# A minibinder for a Serratia tail fiber assembly protein

Our target was the Caudovirales tail fiber assembly protein from Serratia.

Target sequence: MQHIKNLKRYTPEELFLGENVIYLQDDNGIDWYAAQKLFSPDTVKLAYDESGIICAINSDVSMLWPIGLSVIELNPTKLPKRCLANGEWVFDGKKVSQRIYSAEERMASAEARKNELLASAGKAVAPLQDAVDLDMATEAEKALLADWKKYRVTVNRLDMSAPEINWPVVPGL

Starting binder: SESALRKLFREEGFKVGKSGLSAQQLIAAIKDSPVKEEIKRKLRQMRDNGELDMNDKLLAEEILEQ

Predicted structure:
């Protein structure tokens, strides 16, 4: 079972994959592309950060871009079925477990997401609102503007202290 | 299951999955691709919609820097 720790950018003495490749090496100087060949095709690969938070999960190690991360392979039976690379799961050096968040931590994370969604909605609204204000909007643009405004009002009214937060679907998808 | 990022690359005509391009090969192939700006636009949208997992965000950011 392979375990590659703390991949960082480096320049190898010999550019064996060419000049336009970003090379990574671990704490022991092991090259990432060479290390990939040591992983079993039958295992799950996890990339995790310095806090142990799982950032990526893939059966194909070559699909990982683990800059600044560590990579471990595990038997698939040791991965909890609900495990996702969503910030809610941690590798402790032996096993994968779900993070336990305080109510305060969950609320802070939800507030950050709310602010990101409100900023994104503002960017979508601005040109549509300009078109309406200049009497240049198509009926499709008017409808989309209404959808974005409704979305933004819904997001703003969400209770970030609630145990379950129902994030609305982003318009235009 | 296929990530949203791998789906985007497959839909744009890049080989993904078994026998497909690695993450580094995808970065390189997109750098020289005529669809680079289209991909970058879609990646910004996916990032803003929360459709990328954490490692996919890093790969997407690497591509967006081109």

All the structures and effects described here were computed rather than measured, and real binding may differ.

## Along the fourth helix

We began with E62K. In the binder's fourth helix, E62 formed a salt bridge with the target's R9 and lay against I22. Predicted affinity was reduced, and the model could not place the variant with confidence. Lysine cannot pair with arginine as glutamate does, so losing that attraction probably mattered. The starting design remained the parent, the best so far, on which the next mutation was made.

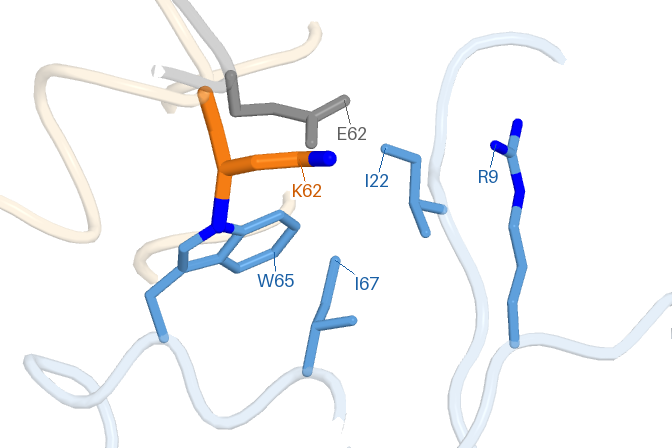
E62K near target R9, I22 and W65, with the old side chain in gray, the new in orange and target residues in blue. These views use one predicted model apiece and draw its polar contacts as dashes; the text follows the consensus of the predictions, so the two can differ.

One turn back along the helix came L58K, replacing a leucine that rested on the target's L69. Judged against the parent, the variant's predicted hold was looser, and its position was uncertain. Two leucines shield each other from water, whereas a charged lysine prefers to stay hydrated, which may explain the loss.

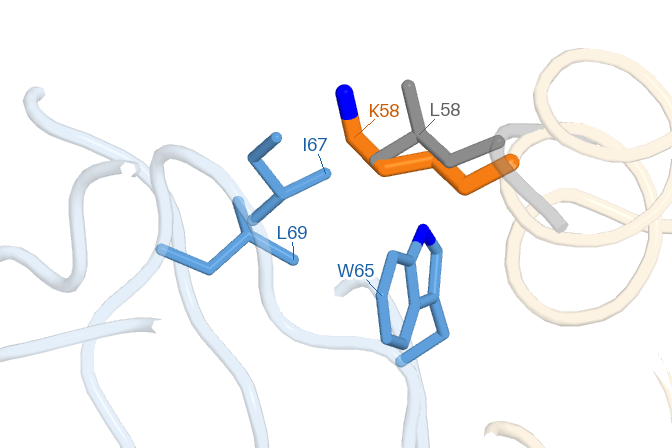
L58K with target W65, I67 and L69.

The next step was N55Y. The binder's N55 made a backbone-to-backbone hydrogen bond with target C55 and touched A56. In terms of predicted binding, this was a step backward, with no dependable structure to inspect. Tyrosine keeps the same backbone groups, but its ring may have been too bulky where the chains approached so closely.

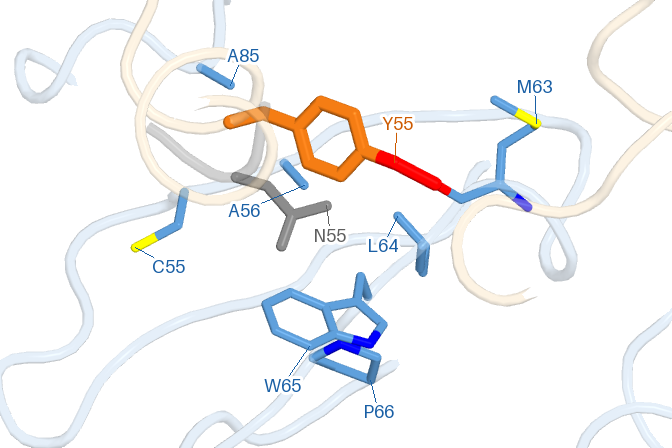
N55Y among target C55, A56, M63 and W65.

## The second helix

With K31D we reversed the charge of a binder residue that only grazed the target's N20. Interaction was predicted to be disfavoured, and no clear binding arrangement emerged. So faint a contact did little to explain the result, and K31 stayed.

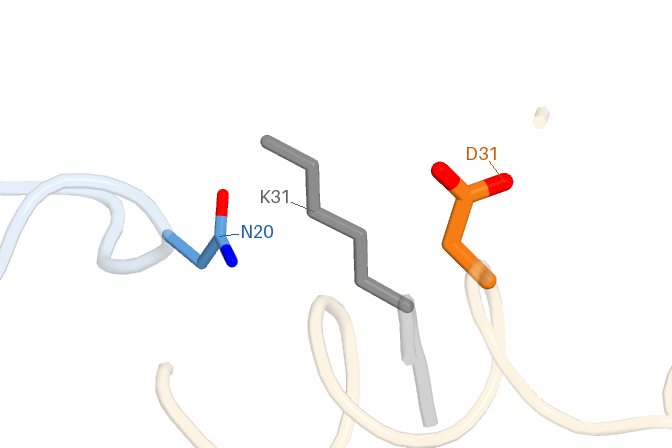
K31D beside target N20.

Then came A23P, at the start of the same helix. A23 shared a backbone hydrogen bond with target S62 and sat against W65. The mutation left predicted affinity about the same. Proline touched M63 and W65, but the hydrogen bond disappeared, as did the contacts of binder S22 with S62 and binder Q24 with W65. Proline has no backbone NH to donate, yet often suits a helix's first turn, so gains and losses may have balanced. The parent was retained.

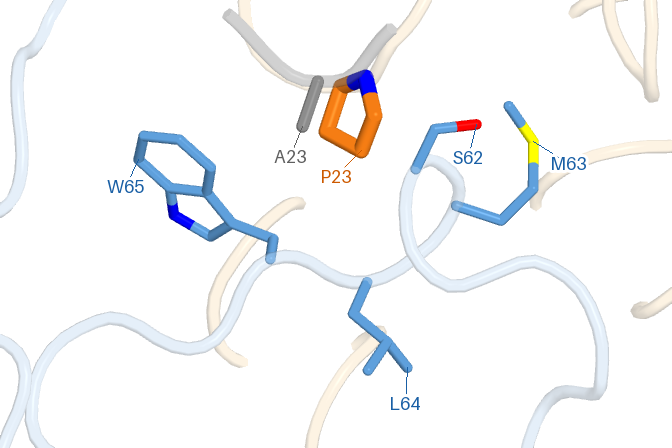
A23P alongside target S62, M63 and W65.

## The loop before the fourth helix

D53E lengthened an acidic side chain in a binder loop, where the aspartate just brushed the target's A85. Predicted affinity improved, and this became the parent. The glutamate itself made no lasting contact. Next door, however, binder M54 gained contacts with A85 and G87, and binder N55 gained a hydrogen bond to the backbone of I57, while Q24 lost touch with W65. Any benefit seemed indirect, perhaps from a shift in how the neighbouring helix sat.

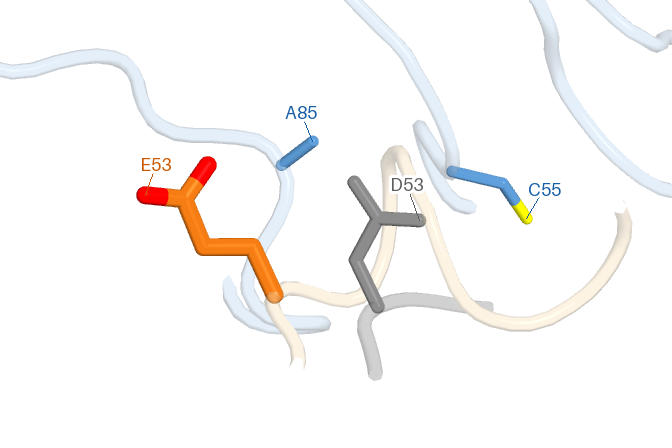
D53E near target C55 and A85.

## Facing V21, Y33 and W65

Back in the second helix, Q24M replaced a glutamine nestled against the target's V21 and Y33. The predicted hold was far looser than the parent's, and the complex could not be modelled reliably. Methionine is similar in length and might seem suited to such hydrophobic neighbours. But it lacks glutamine's amide, which suggests that this position needed hydrogen-bonding ability as well as packing.

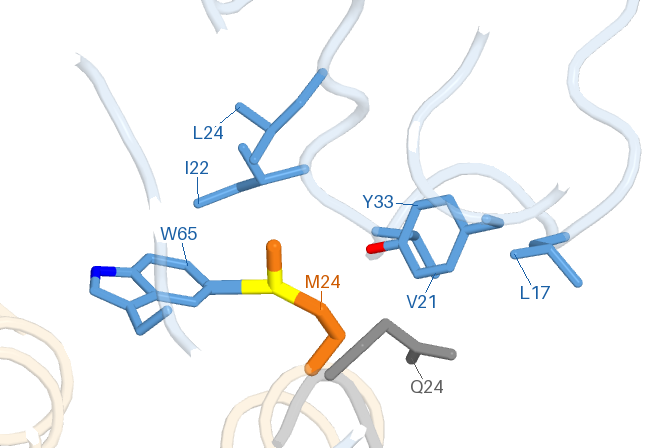
Q24M among target V21, I22, Y33 and W65.

I27F put an aromatic ring in place of the binder isoleucine that leaned on target W65. For predicted binding, it was a setback, leaving the binder's placement in doubt. Both side chains are hydrophobic, so shape was the likelier problem: the space beside the tryptophan may have fitted a compact branched group better than a broad ring.

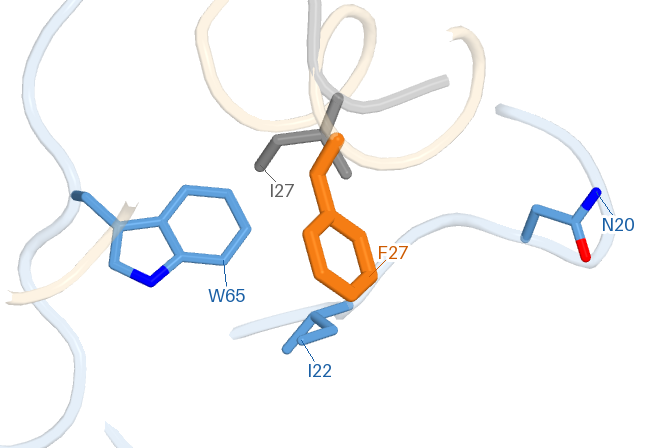
I27F with target N20, I22 and W65.

## The first helix

The next mutation, E12K, reversed a charge in the binder's first helix, where E12 had no persistent contact with the target. Interaction was predicted to be favoured, and K12 joined E53 in the new parent. The lysine made no persistent contact either, so direct interactions offered no explanation. The target carries more acidic than basic residues, and a more positive binder might suit it at long range, but that was conjecture.

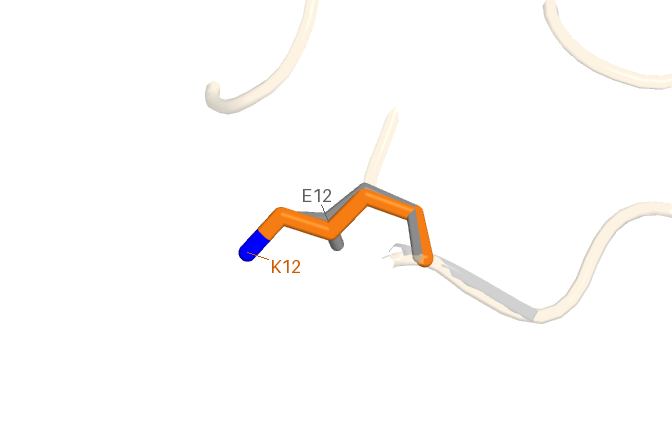
E12K, with the old binder overlaid on the new pose and no target residue near enough to draw.

## Beside I22 and W65

We returned to binder position 62 with E62Y. In the current parent, the glutamate lay against target I22 and W65 and formed a hydrogen bond with W65. The mutation greatly decreased predicted affinity, and no trustworthy complex resulted. Tyrosine can form hydrogen bonds, but its hydroxyl sits beyond a rigid ring and probably could not stand in for the carboxylate.

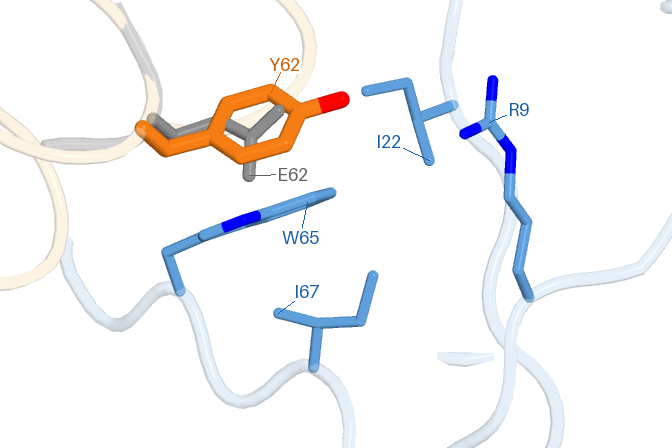
E62Y overlaid on the parent's pose, with target R9, I22 and W65.

E62L tested a smaller hydrophobic side chain against the same I22 and W65. Predicted affinity was sharply reduced, and the binder found no convincing position. Leucine could in principle pack there, but it cannot accept a hydrogen bond. Packing alone was apparently insufficient.

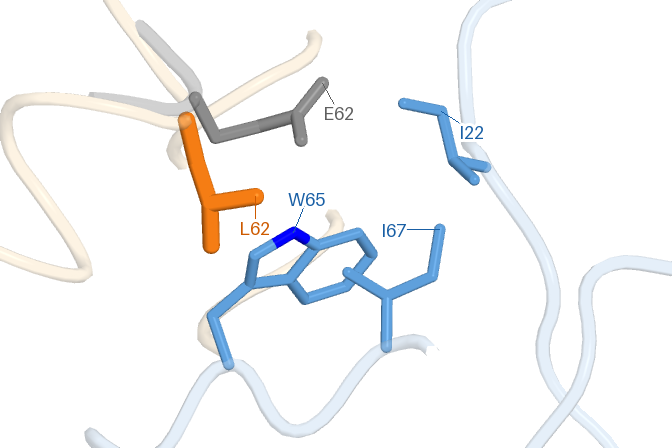
E62L overlaid on the parent's pose, with target I22, W65 and I67.

## Around the start of the second helix

S22A removed the hydroxyl from a binder loop residue that touched the target's S62. Compared with the parent, the predicted hold was much looser, with no well-defined docking. A serine just before a helix often caps it by hydrogen bonding to exposed backbone NH groups. Alanine cannot, so the mutation may have unsettled the stretch carrying A23 and Q24.

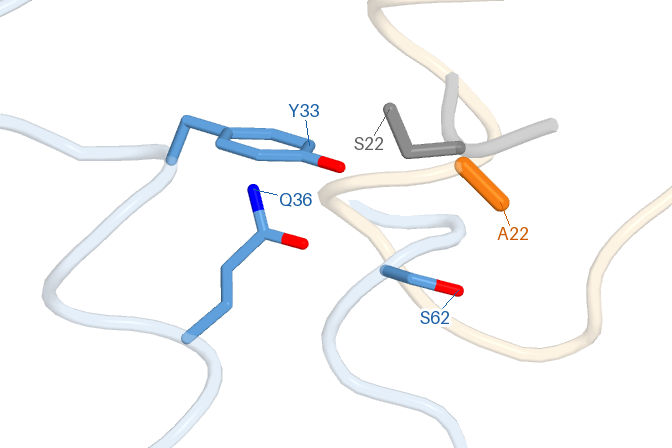
S22A overlaid on the parent's pose, with target Y33, Q36 and S62.

Q25N shortened a nearby binder side chain that had no stable contact with the target. In predicted binding, this was a large step backward, and the modelled arrangement was unreliable. The contacts gave no reason for it. Asparagine is less comfortable in helices than glutamine, so the damage may have been within the binder.

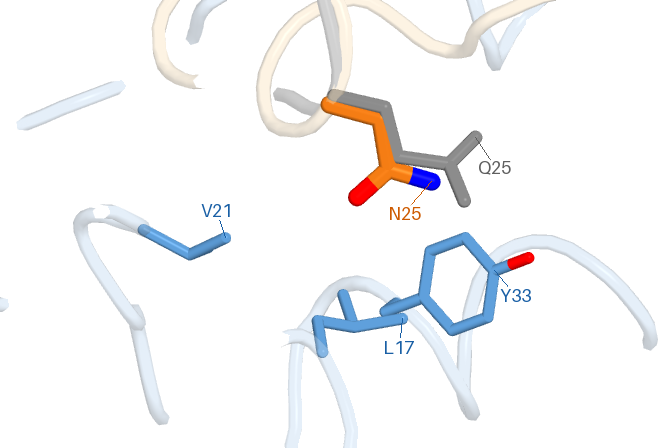
Q25N overlaid on the parent's pose, with target L17, V21 and Y33.

## The target surface from N20 to I22

E62R placed a long, positive side chain where the binder's glutamate packed against I22 and hydrogen bonded with W65. Interaction was predicted to be strongly disfavoured, again without a credible structure. Lysine, tyrosine, leucine and arginine had now all fallen short here. Charge repulsion could not explain the neutral ones, but all lacked the carboxylate, which could accept a hydrogen bond from W65 or pair with R9.

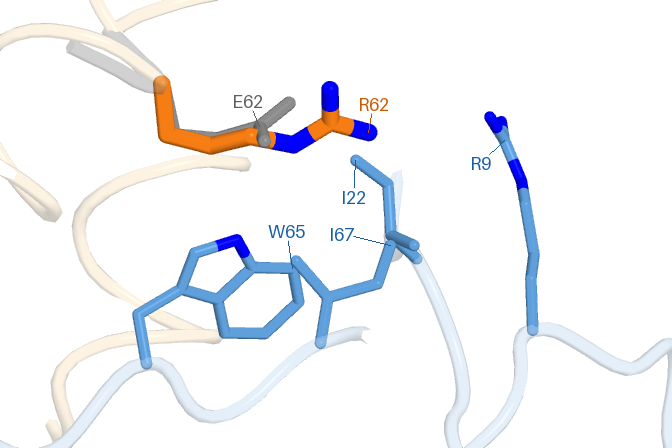
E62R overlaid on the parent's pose, with target R9, I22 and W65.

A28Y enlarged an alanine in the binder's second helix that only skimmed target N20. The mutation decreased predicted affinity. The tyrosine did reach N20, V21 and I22, and binder E62 regained its salt bridge with R9. However, the hydrogen bonds from binder D32 to N20 and from E62 to W65 were lost. The ring probably bought its extra packing by displacing those polar contacts, and A28 was kept.

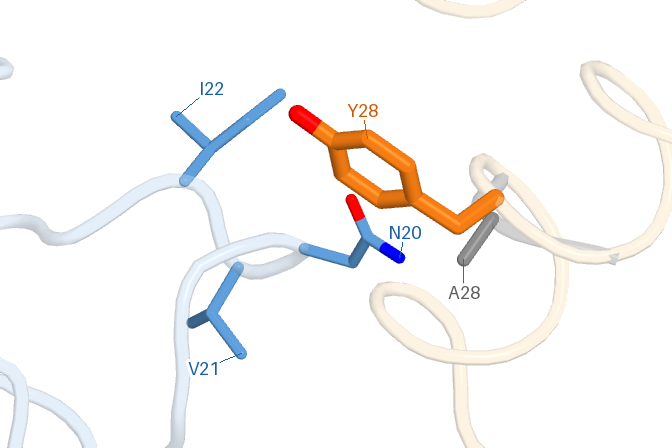
A28Y beside target N20, V21 and I22, with the old binder overlaid on the new pose.

## The loop at position 53

E53D restored the binder's original aspartate, now with K12 present. The glutamate it replaced had no consistent target contact. Predicted affinity improved greatly, and the mutation was kept. Aspartate made no consistent contact either, although binder V16 now settled against target M63. That hardly explained so large a gain. Since the opposite swap had helped earlier, the preference at position 53 apparently depended on the residue at position 12.

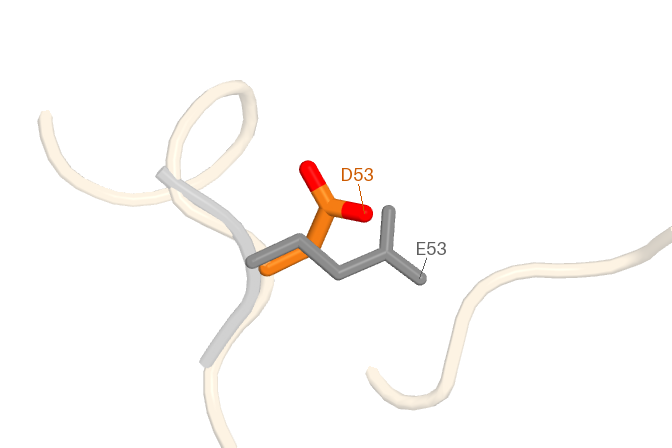
E53D, with the old binder overlaid on the new pose and no target residue near enough to draw.

## What the target wants

That last variant was the best overall. It differed from the start only by E12K, yet had far better predicted binding and a confidently modelled interface.

Final binder: SESALRKLFREKGFKVGKSGLSAQQLIAAIKDSPVKEEIKRKLRQMRDNGELDMNDKLLAEEILEQ

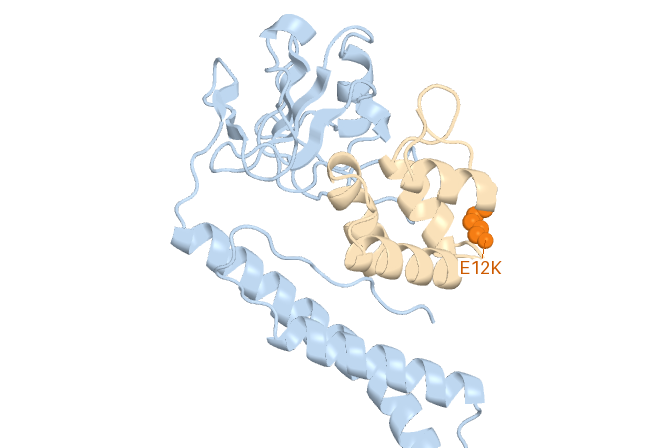
The final complex, with the target in pale blue, the binder in pale orange and the side chain that differs from the start as orange spheres.

The predictions favoured a binder gathered around the target's W65, which was met by binder Q24, I27, L59 and E62. Position 27 preferred isoleucine to an aromatic ring. Position 62 preferred glutamate to every replacement tried. Position 24 preferred glutamine, whose contacts in the final model included a hydrogen bond to the backbone of target I22.

Around that centre, the models favoured small side chains: serine at 22 and alanine at 23 beside target S62, and alanine at 28 against N20 and V21, leaving binder D32 to hydrogen bond with N20. Proline at 23 was tolerated without gain. Binder V16 covered target M63, M54 covered L84 to N86, and N55 bonded to the backbone of I57. Of these, only N55 was mutated.

The predictions argued against aromatic bulk at 27, 28, 55 and 62, against lysine at 58 and aspartate at 31, and against trading the polar groups at 22, 24 and 62 for hydrophobic ones. Away from direct contact, they favoured glutamine at 25, and lysine at 12 together with aspartate at 53.